The binder, a nanobody, covers a surface of a Streptomyces DeoR-like helix-turn-helix domain-containing protein that includes the N-terminal loop, the helix after it, and a patch nearer the C-terminus. The surface mixes hydrophobic side chains with several arginines. All structures and binding effects described here come from a prediction model, and none from an experiment.

Target sequence: MPEQITRRGWLLLAIQGEPGPISTGRAEQLLATTPWSCHRNTARKDLRALHRRGLLRAVEANGRRTYTPTITGGGAG

Starting nanobody: QVQLQESGGGLVQAGGSLRLSCAVSGITSSNYNMYWYRQAPGKQRELVAIILVGVGTFYADSAKGRFTISRDNTKNTVYLQMDNLKPEDTAVYYCNAESNDRDYWGQGTQVTVSS

Computed backbone of the complex, before any changes:
Amino acid sequence: MPEQITRRGWLLLAIQGEPGPISTGRAEQLLATTPWSCHRNTARKDLRALHRRGLLRAVEANGRRTYTPTITGGGAG
Amino acid sequence: QVQLQESGGGLVQAGGSLRLSCAVSGITSSNYNMYWYRQAPGKQRELVAIILVGVGTFYADSAKGRFTISRDNTKNTVYLQMDNLKPEDTAVYYCNAESNDRDYWGQGTQVTVSS
Repeated sequence: MPEQITRRGWLLLAIQGEPGPISTGRAEQLLATTPWSCHRNTARKDLRALHRRGLLRAVEANGRRTYTPTITGGGAG
Repeated sequence: QVQLQESGGGLVQAGGSLRLSCAVSGITSSNYNMYWYRQAPGKQRELVAIILVGVGTFYADSAKGRFTISRDNTKNTVYLQMDNLKPEDTAVYYCNAESNDRDYWGQGTQVTVSS
């Protein structure tokens, strides 16, 4: 079998397909469509990890934190 | 028990090349993400390069066009090819594996680039 994808890698790809910034709640909805076992904090932890690693940018507005991808498409360079 | 061992660091003149290796043991599948970080004295650790399995590779702006991350699953080893090295690339380089929401770190390898 070729290599599989991780939950966090999958989430990044899903976020790149979103029309705009996403919340933790939207990330929960996205992860809920997958077979991965997720706890109530999984989406928040995944978003924080992707942000800490520089793959997401955080936007704070009106007491809400949302995320957008920092990069488009990998592997070209 | 998961272990990561970096090698390939050393002293090199500006404009030169080095290839770092990170040998991974104790993870039985290739389903893990790999990261290279570096830390210069007195500075915060910074991300250099990423492999996200099933997604692709990504680079910090300071590394784009000069560094290449790659992976040999038959040797369970991840590489960082560093070309056109500059004195500001001087740092301890760390590999980091992400598997099952856990992070594993190597001990680091020193890279020193002289002008």

Numbering runs sequentially along each chain, without an antibody scheme, and every substitution is in the binder. At the start, CDR2 lies against the target's N-terminal region and its Leu55 and Ile71, while acidic CDR3 residues pair with the target's Arg7, Arg8 and Arg53.

## Step 1: V53I/D101T

With V53I/D101T, predicted affinity rises sharply. In CDR2, Val53 touches the target's Glu3 and Gln4, whereas the longer Ile53 meets Gln4 and Ile5. In CDR3, Asp101 forms a salt bridge with the target's Arg7 but also sits near its like-charged Asp46. Thr101 keeps no steady contact, while neighboring Asn100 gains contact with the target's Thr6 and hydrogen bonds to Arg7.

Better hydrophobic contact and relief of repulsion are both plausible causes, but their shares cannot be separated. Both substitutions are carried forward.

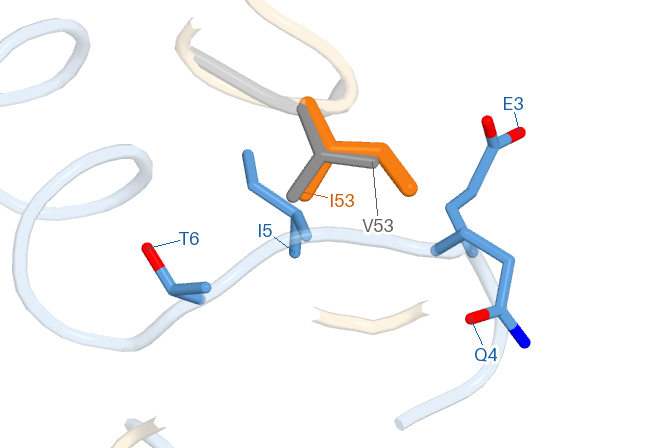
V53I is shown with the old side chain in gray, the new one in orange, and target residues Glu3, Gln4, Ile5 and Thr6 in blue. In every panel, a dashed line is a polar contact in that particular model; some don't hold up in repeat predictions, and the text doesn't count them.

## Step 2: T57A

T57A is computed to be strongly unfavorable. Thr57 in CDR2 hydrogen bonds to the backbone of Ala76 in the target's glycine-rich tail. Alanine has no hydroxyl to offer, which may matter, but the variant cannot be placed reliably on the target, so its contacts are unknown.

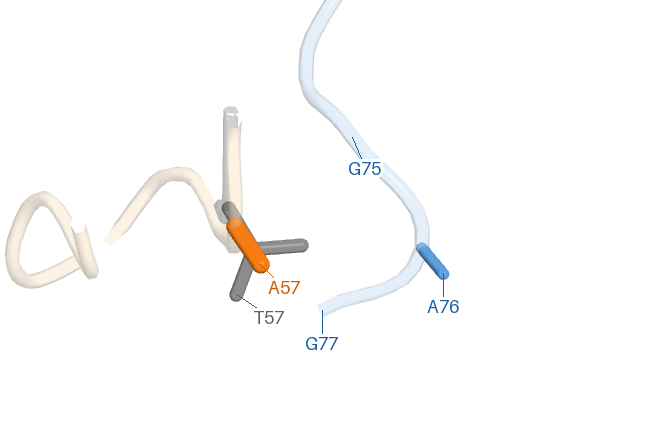
T57A, laid onto the earlier design's pose, is shown with target Gly75, Ala76 and Gly77.

## Step 3: L52F

Predicted affinity falls steeply with L52F. Leu52 in CDR2 only grazes the target's Leu12 and Leu55, while phenylalanine presses against its Gly9, Leu12, Leu50 and Leu55. The added contacts do not explain the loss, though a rigid ring might crowd this hydrophobic patch.

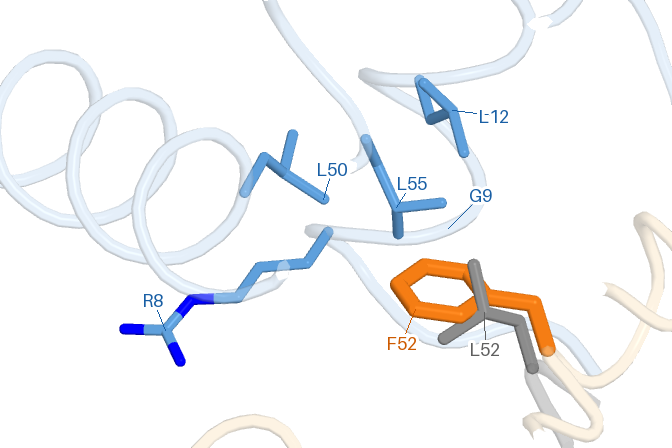
L52F is shown with target Arg8, Gly9, Leu12, Leu50 and Leu55.

## Step 4: Y35W

Y35W lowers predicted affinity greatly. Tyr35 in CDR1 lies against the target's Arg53 and hydrogen bonds to it, a natural pairing of an aromatic ring and hydroxyl with a guanidinium group. Tryptophan is larger and lacks the hydroxyl, so it probably fits less well. The model finds no dependable placement for the variant.

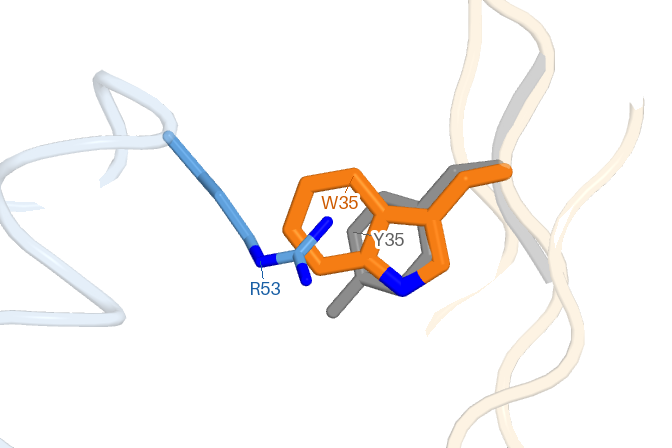
Y35W, laid onto the earlier design's pose, is shown with target Arg53.

## Step 5: F58L

For F58L, the computed effect is very unfavorable. Phe58 in CDR2 rests on the target's Leu55, Ile71 and Gly74, and with leucine the binding geometry becomes uncertain. Since leucine is also hydrophobic, the flat shape of the ring may be what counts.

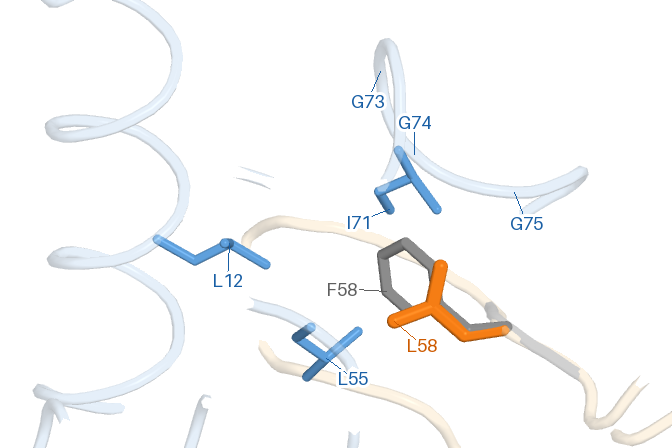
F58L, laid onto the earlier design's pose, is shown with target Leu12, Leu55, Ile71 and Gly73 to Gly75.

## Step 6: Y35W/T57A

Combining substitutions as Y35W/T57A makes predicted affinity fall far below that of the best design so far. The pair removes the hydroxyls that bond to the target's Arg53 and Ala76 backbone, and no reliable complex emerges. Neither substitution compensates for the other.

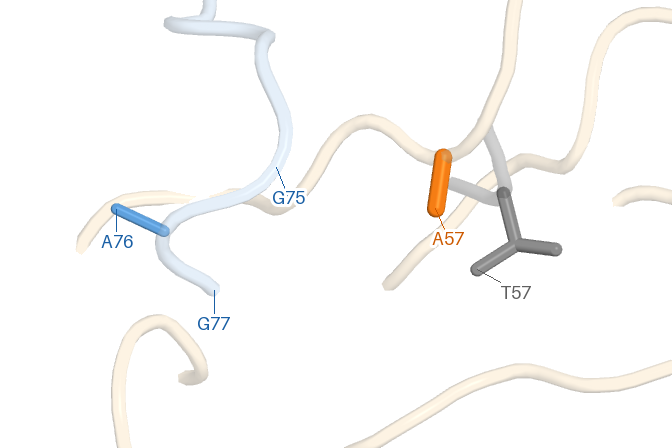
T57A is shown with target Gly75, Ala76 and Gly77.

## Step 7: Y35W/N100E

Y35W/N100E is computed to be highly unfavorable. Asn100 in CDR3 touches the target's Thr6 and Arg7, bonding to Arg7 through backbone groups on both sides. Glutamate might seem suited to an arginine, but it lacks asparagine's side-chain hydrogen bond donor. The variant's position is unresolved, and Y35W already causes a large predicted loss alone, so the effect of N100E remains unknown.

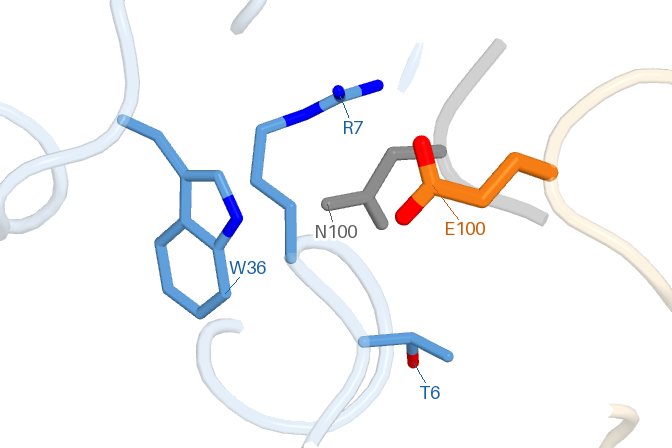
N100E is shown with target Thr6, Arg7 and Trp36.

## Step 8: F58H

With F58H, predicted affinity rises. Histidine retains phenylalanine's contacts with the target's Leu55 and Ile71 and gives up the one with Gly74. The contacts alone do not account for the gain. Given the leucine result, a flat ring seems useful here, and a smaller, more polar one may better suit a spot beside the target's tail. His58 joins the best design so far.

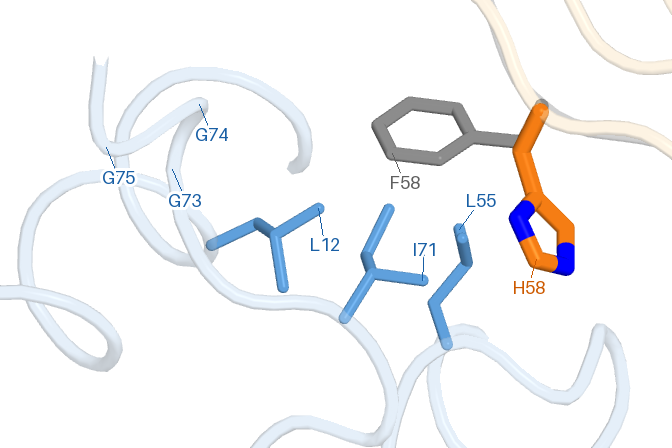
F58H is shown with target Leu12, Leu55, Ile71 and Gly73 to Gly75.

## Step 9: Y35R

Y35R brings a large fall in predicted affinity. In the best design so far, Tyr35 still lies against the target's Arg53. Arginine would replace that aromatic partner with a like charge, so repulsion is a reasonable guess, although the modelled complex is too uncertain to show it.

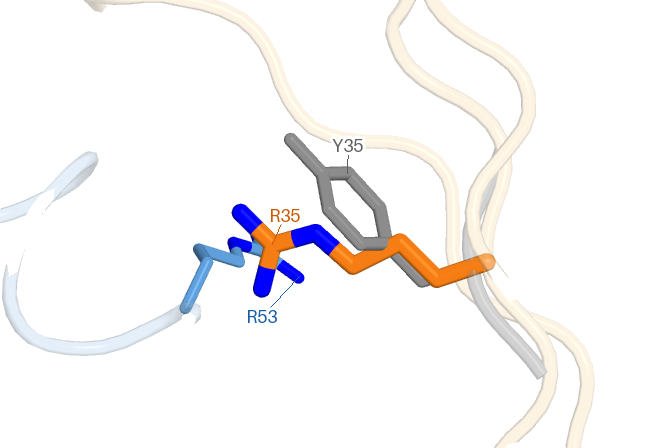
Y35R, laid onto the earlier design's pose, is shown with target Arg53.

## Step 10: G54L

G54L leaves predicted affinity about unchanged. Gly54 in CDR2 makes a backbone-to-backbone hydrogen bond with the target's Gln4, which leucine exchanges for contacts with Glu3, Gln4 and Ile5. The binder's Asn31 gains a hydrogen bond to the Gln4 backbone and its Asn73 gains one to Glu3, while its Ile53 loses touch with Ile5. Gains and losses appear to cancel, and glycine stays.

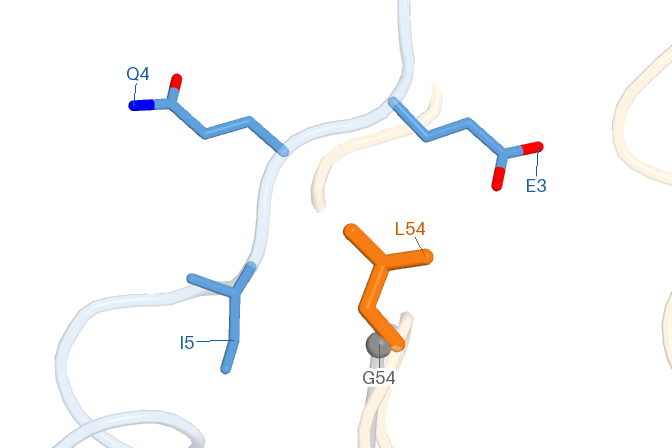
G54L is shown with target Glu3, Gln4 and Ile5.

## Step 11: N33I

Predicted affinity drops far with N33I. Asn33 in CDR1 touches the target's Thr6 and hydrogen bonds to it. Isoleucine cannot make that side-chain bond and may leave the threonine without a polar partner. The variant has no trustworthy placement.

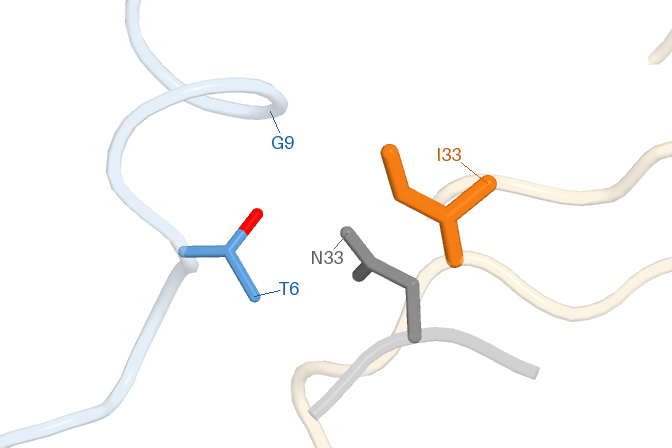
N33I is shown with target Thr6 and Gly9.

## Step 12: L52F/V55I

The pair L52F/V55I is computed to be strongly unfavorable. Residue 52 trades leucine's contact with the target's Leu55 for phenylalanine's with Gly9 and Leu12. Also in CDR2, Ile55 touches the target's Ile5, Gly9 and Leu13, just as Val55 does. Step 3 suggests that L52F could account for the loss, but V55I is not tested alone.

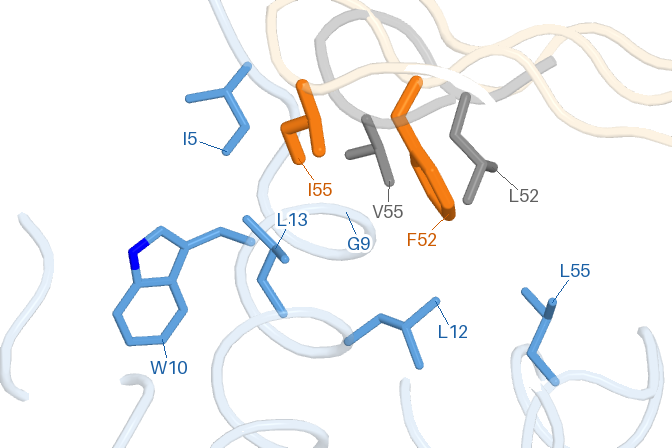
L52F/V55I is shown with target Ile5, Gly9, Trp10, Leu12, Leu13 and Leu55.

## Step 13: I53H/V55I

With I53H/V55I, predicted affinity falls. The binder's Ile53 spans the target's Glu3, Gln4 and Ile5, whereas histidine bonds to the Glu3 backbone, touches Gln4 and leaves Ile5. The binder's Ile55 keeps valine's partners. Its Asn31 shifts from Gln4 to Glu3 and bonds to the backbone of the target's Pro2 and Thr6. The new polar contacts may not repay the lost hydrophobic one, though either substitution could be responsible.

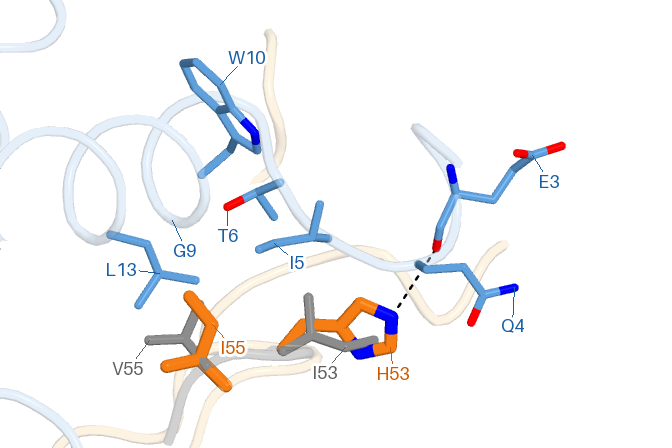
I53H/V55I is shown with target Glu3 to Thr6, Gly9, Trp10 and Leu13.

## Step 14: Y35H/H58F

Y35H/H58F sends predicted affinity sharply down. It shortens the aromatic side chain facing the target's Arg53 and restores phenylalanine beside the target's Leu55 and Ile71. The complex is no longer modelled with confidence. Phe58 supports a defined interface in earlier designs, so Y35H is the likelier main cause, although undoing step 8 probably contributes.

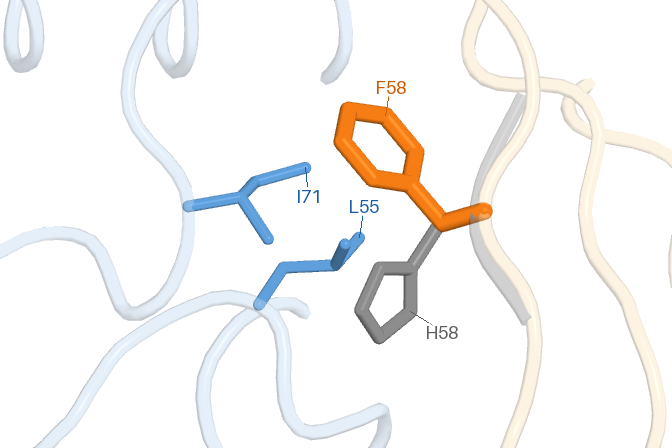
H58F, laid onto the earlier design's pose, is shown with target Leu55 and Ile71.

## Step 15: Y32N/Y35N

The computed effect of Y32N/Y35N is very unfavorable. Tyr32 only brushes the target's Thr6, while Tyr35 lies against its Arg53. Both CDR1 rings give way to short amides, and the binder's placement becomes unclear. The result fits a need for tyrosine at 35, but a role for Tyr32 cannot be excluded.

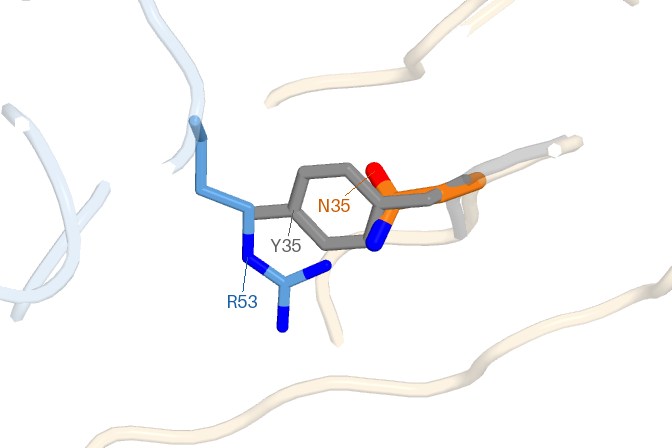
Y35N, laid onto the earlier design's pose, is shown with target Arg53.

## Step 16: I50V

After I50V, predicted affinity falls a long way. Ile50 in CDR2 sits against the target's Leu55, which valine, one carbon smaller, scarcely reaches. The binder's Tyr35 gains contact with Leu55 as His58 loses it. Framework Tyr37 now leans on the target's Arg53 and moves its hydrogen bond to that residue's backbone, and Asn100 loses a backbone bond to the target's Arg7. A small gap at Leu55 thus seems to unsettle much of the interface.

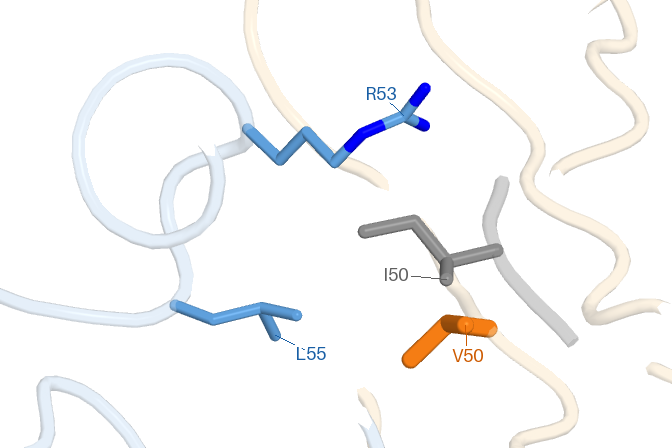
I50V is shown with target Arg53 and Leu55.

## Step 17: S30R/I50Q

S30R/I50Q is computed to be highly unfavorable. Ser30 in CDR1 has no stable contact to lose, whereas glutamine at 50 puts a polar amide where isoleucine meets the target's Leu55. No dependable arrangement is found. Step 16 makes position 50 the stronger suspect, though adding arginine against an arginine-rich target could also hurt.

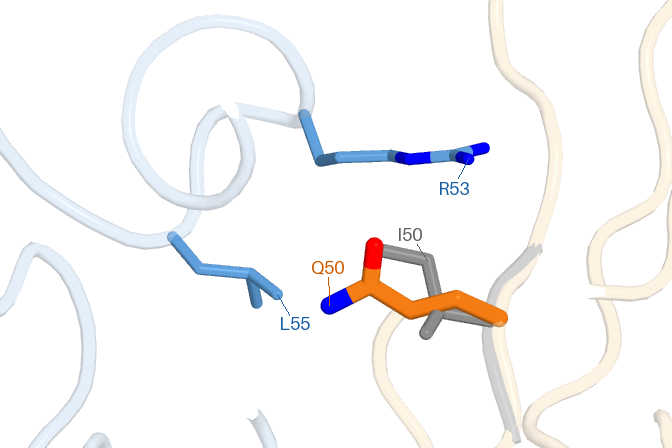
I50Q, laid onto the earlier design's pose, is shown with target Arg53 and Leu55.

## Step 18: L52F

L52F, now made alongside His58, lowers predicted affinity greatly. Leucine touches the target's Leu55, while phenylalanine also reaches its Gly9, Leu12 and Leu50. The binder's Asn100 loses a backbone hydrogen bond to the target's Arg7, consistent with the ring nudging the binder out of position.

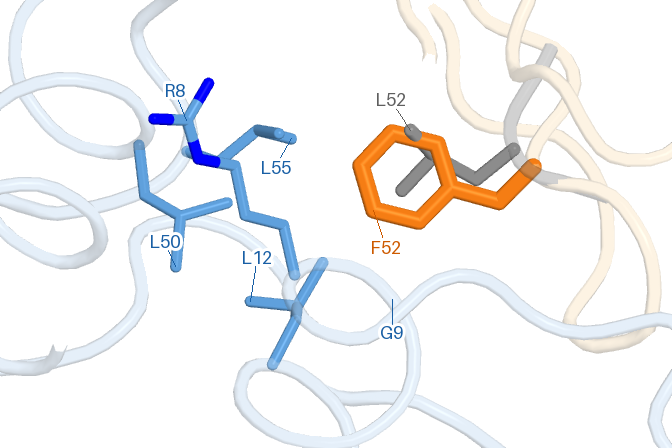
L52F is shown with target Arg8, Gly9, Leu12, Leu50 and Leu55.

## The resulting design

The best design overall comes from step 8 and carries V53I/F58H/D101T. Its predicted affinity is far above that of the start, and its interface is modelled with moderate confidence.

Final nanobody: QVQLQESGGGLVQAGGSLRLSCAVSGITSSNYNMYWYRQAPGKQRELVAIILIGVGTHYADSAKGRFTISRDNTKNTVYLQMDNLKPEDTAVYYCNAESNTRDYWGQGTQVTVSS

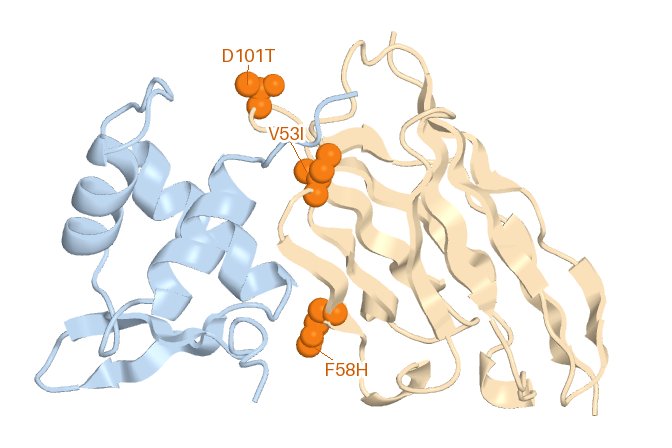
The whole final complex has the target in pale blue, the binder in pale orange, and the side chains that differ from the start as orange spheres.

## What this target wants

Around the target's Leu55, the predictions favor closely sized side chains: isoleucine at binder position 50, leucine at 52 and a flat ring at 58, preferably histidine. Valine at 50, phenylalanine at 52 and leucine at 58 are best avoided.

At the target's Arg53, they favor Tyr35 over every replacement tried. The binder's Tyr37, Asn96, Glu98 and Asp103 complete that polar network, with Glu98 also pairing with the target's Arg8, although these four are not varied.

Along the target's N-terminal region, the preferred binder has hydrophobic Ile53 and Val55 against Ile5, and hydrogen bonds from Asn33 to Thr6 and from Asn100 to Arg7. It also has a neutral residue at 101 in place of an acid near the target's Asp46, a change tested only together with V53I. Position 54 tolerates leucine without predicted gain, while isoleucine at 33 and alanine at 57 are disfavored. Throughout, the predictions favor good fit and preserved hydrogen bonds over simply adding contacts.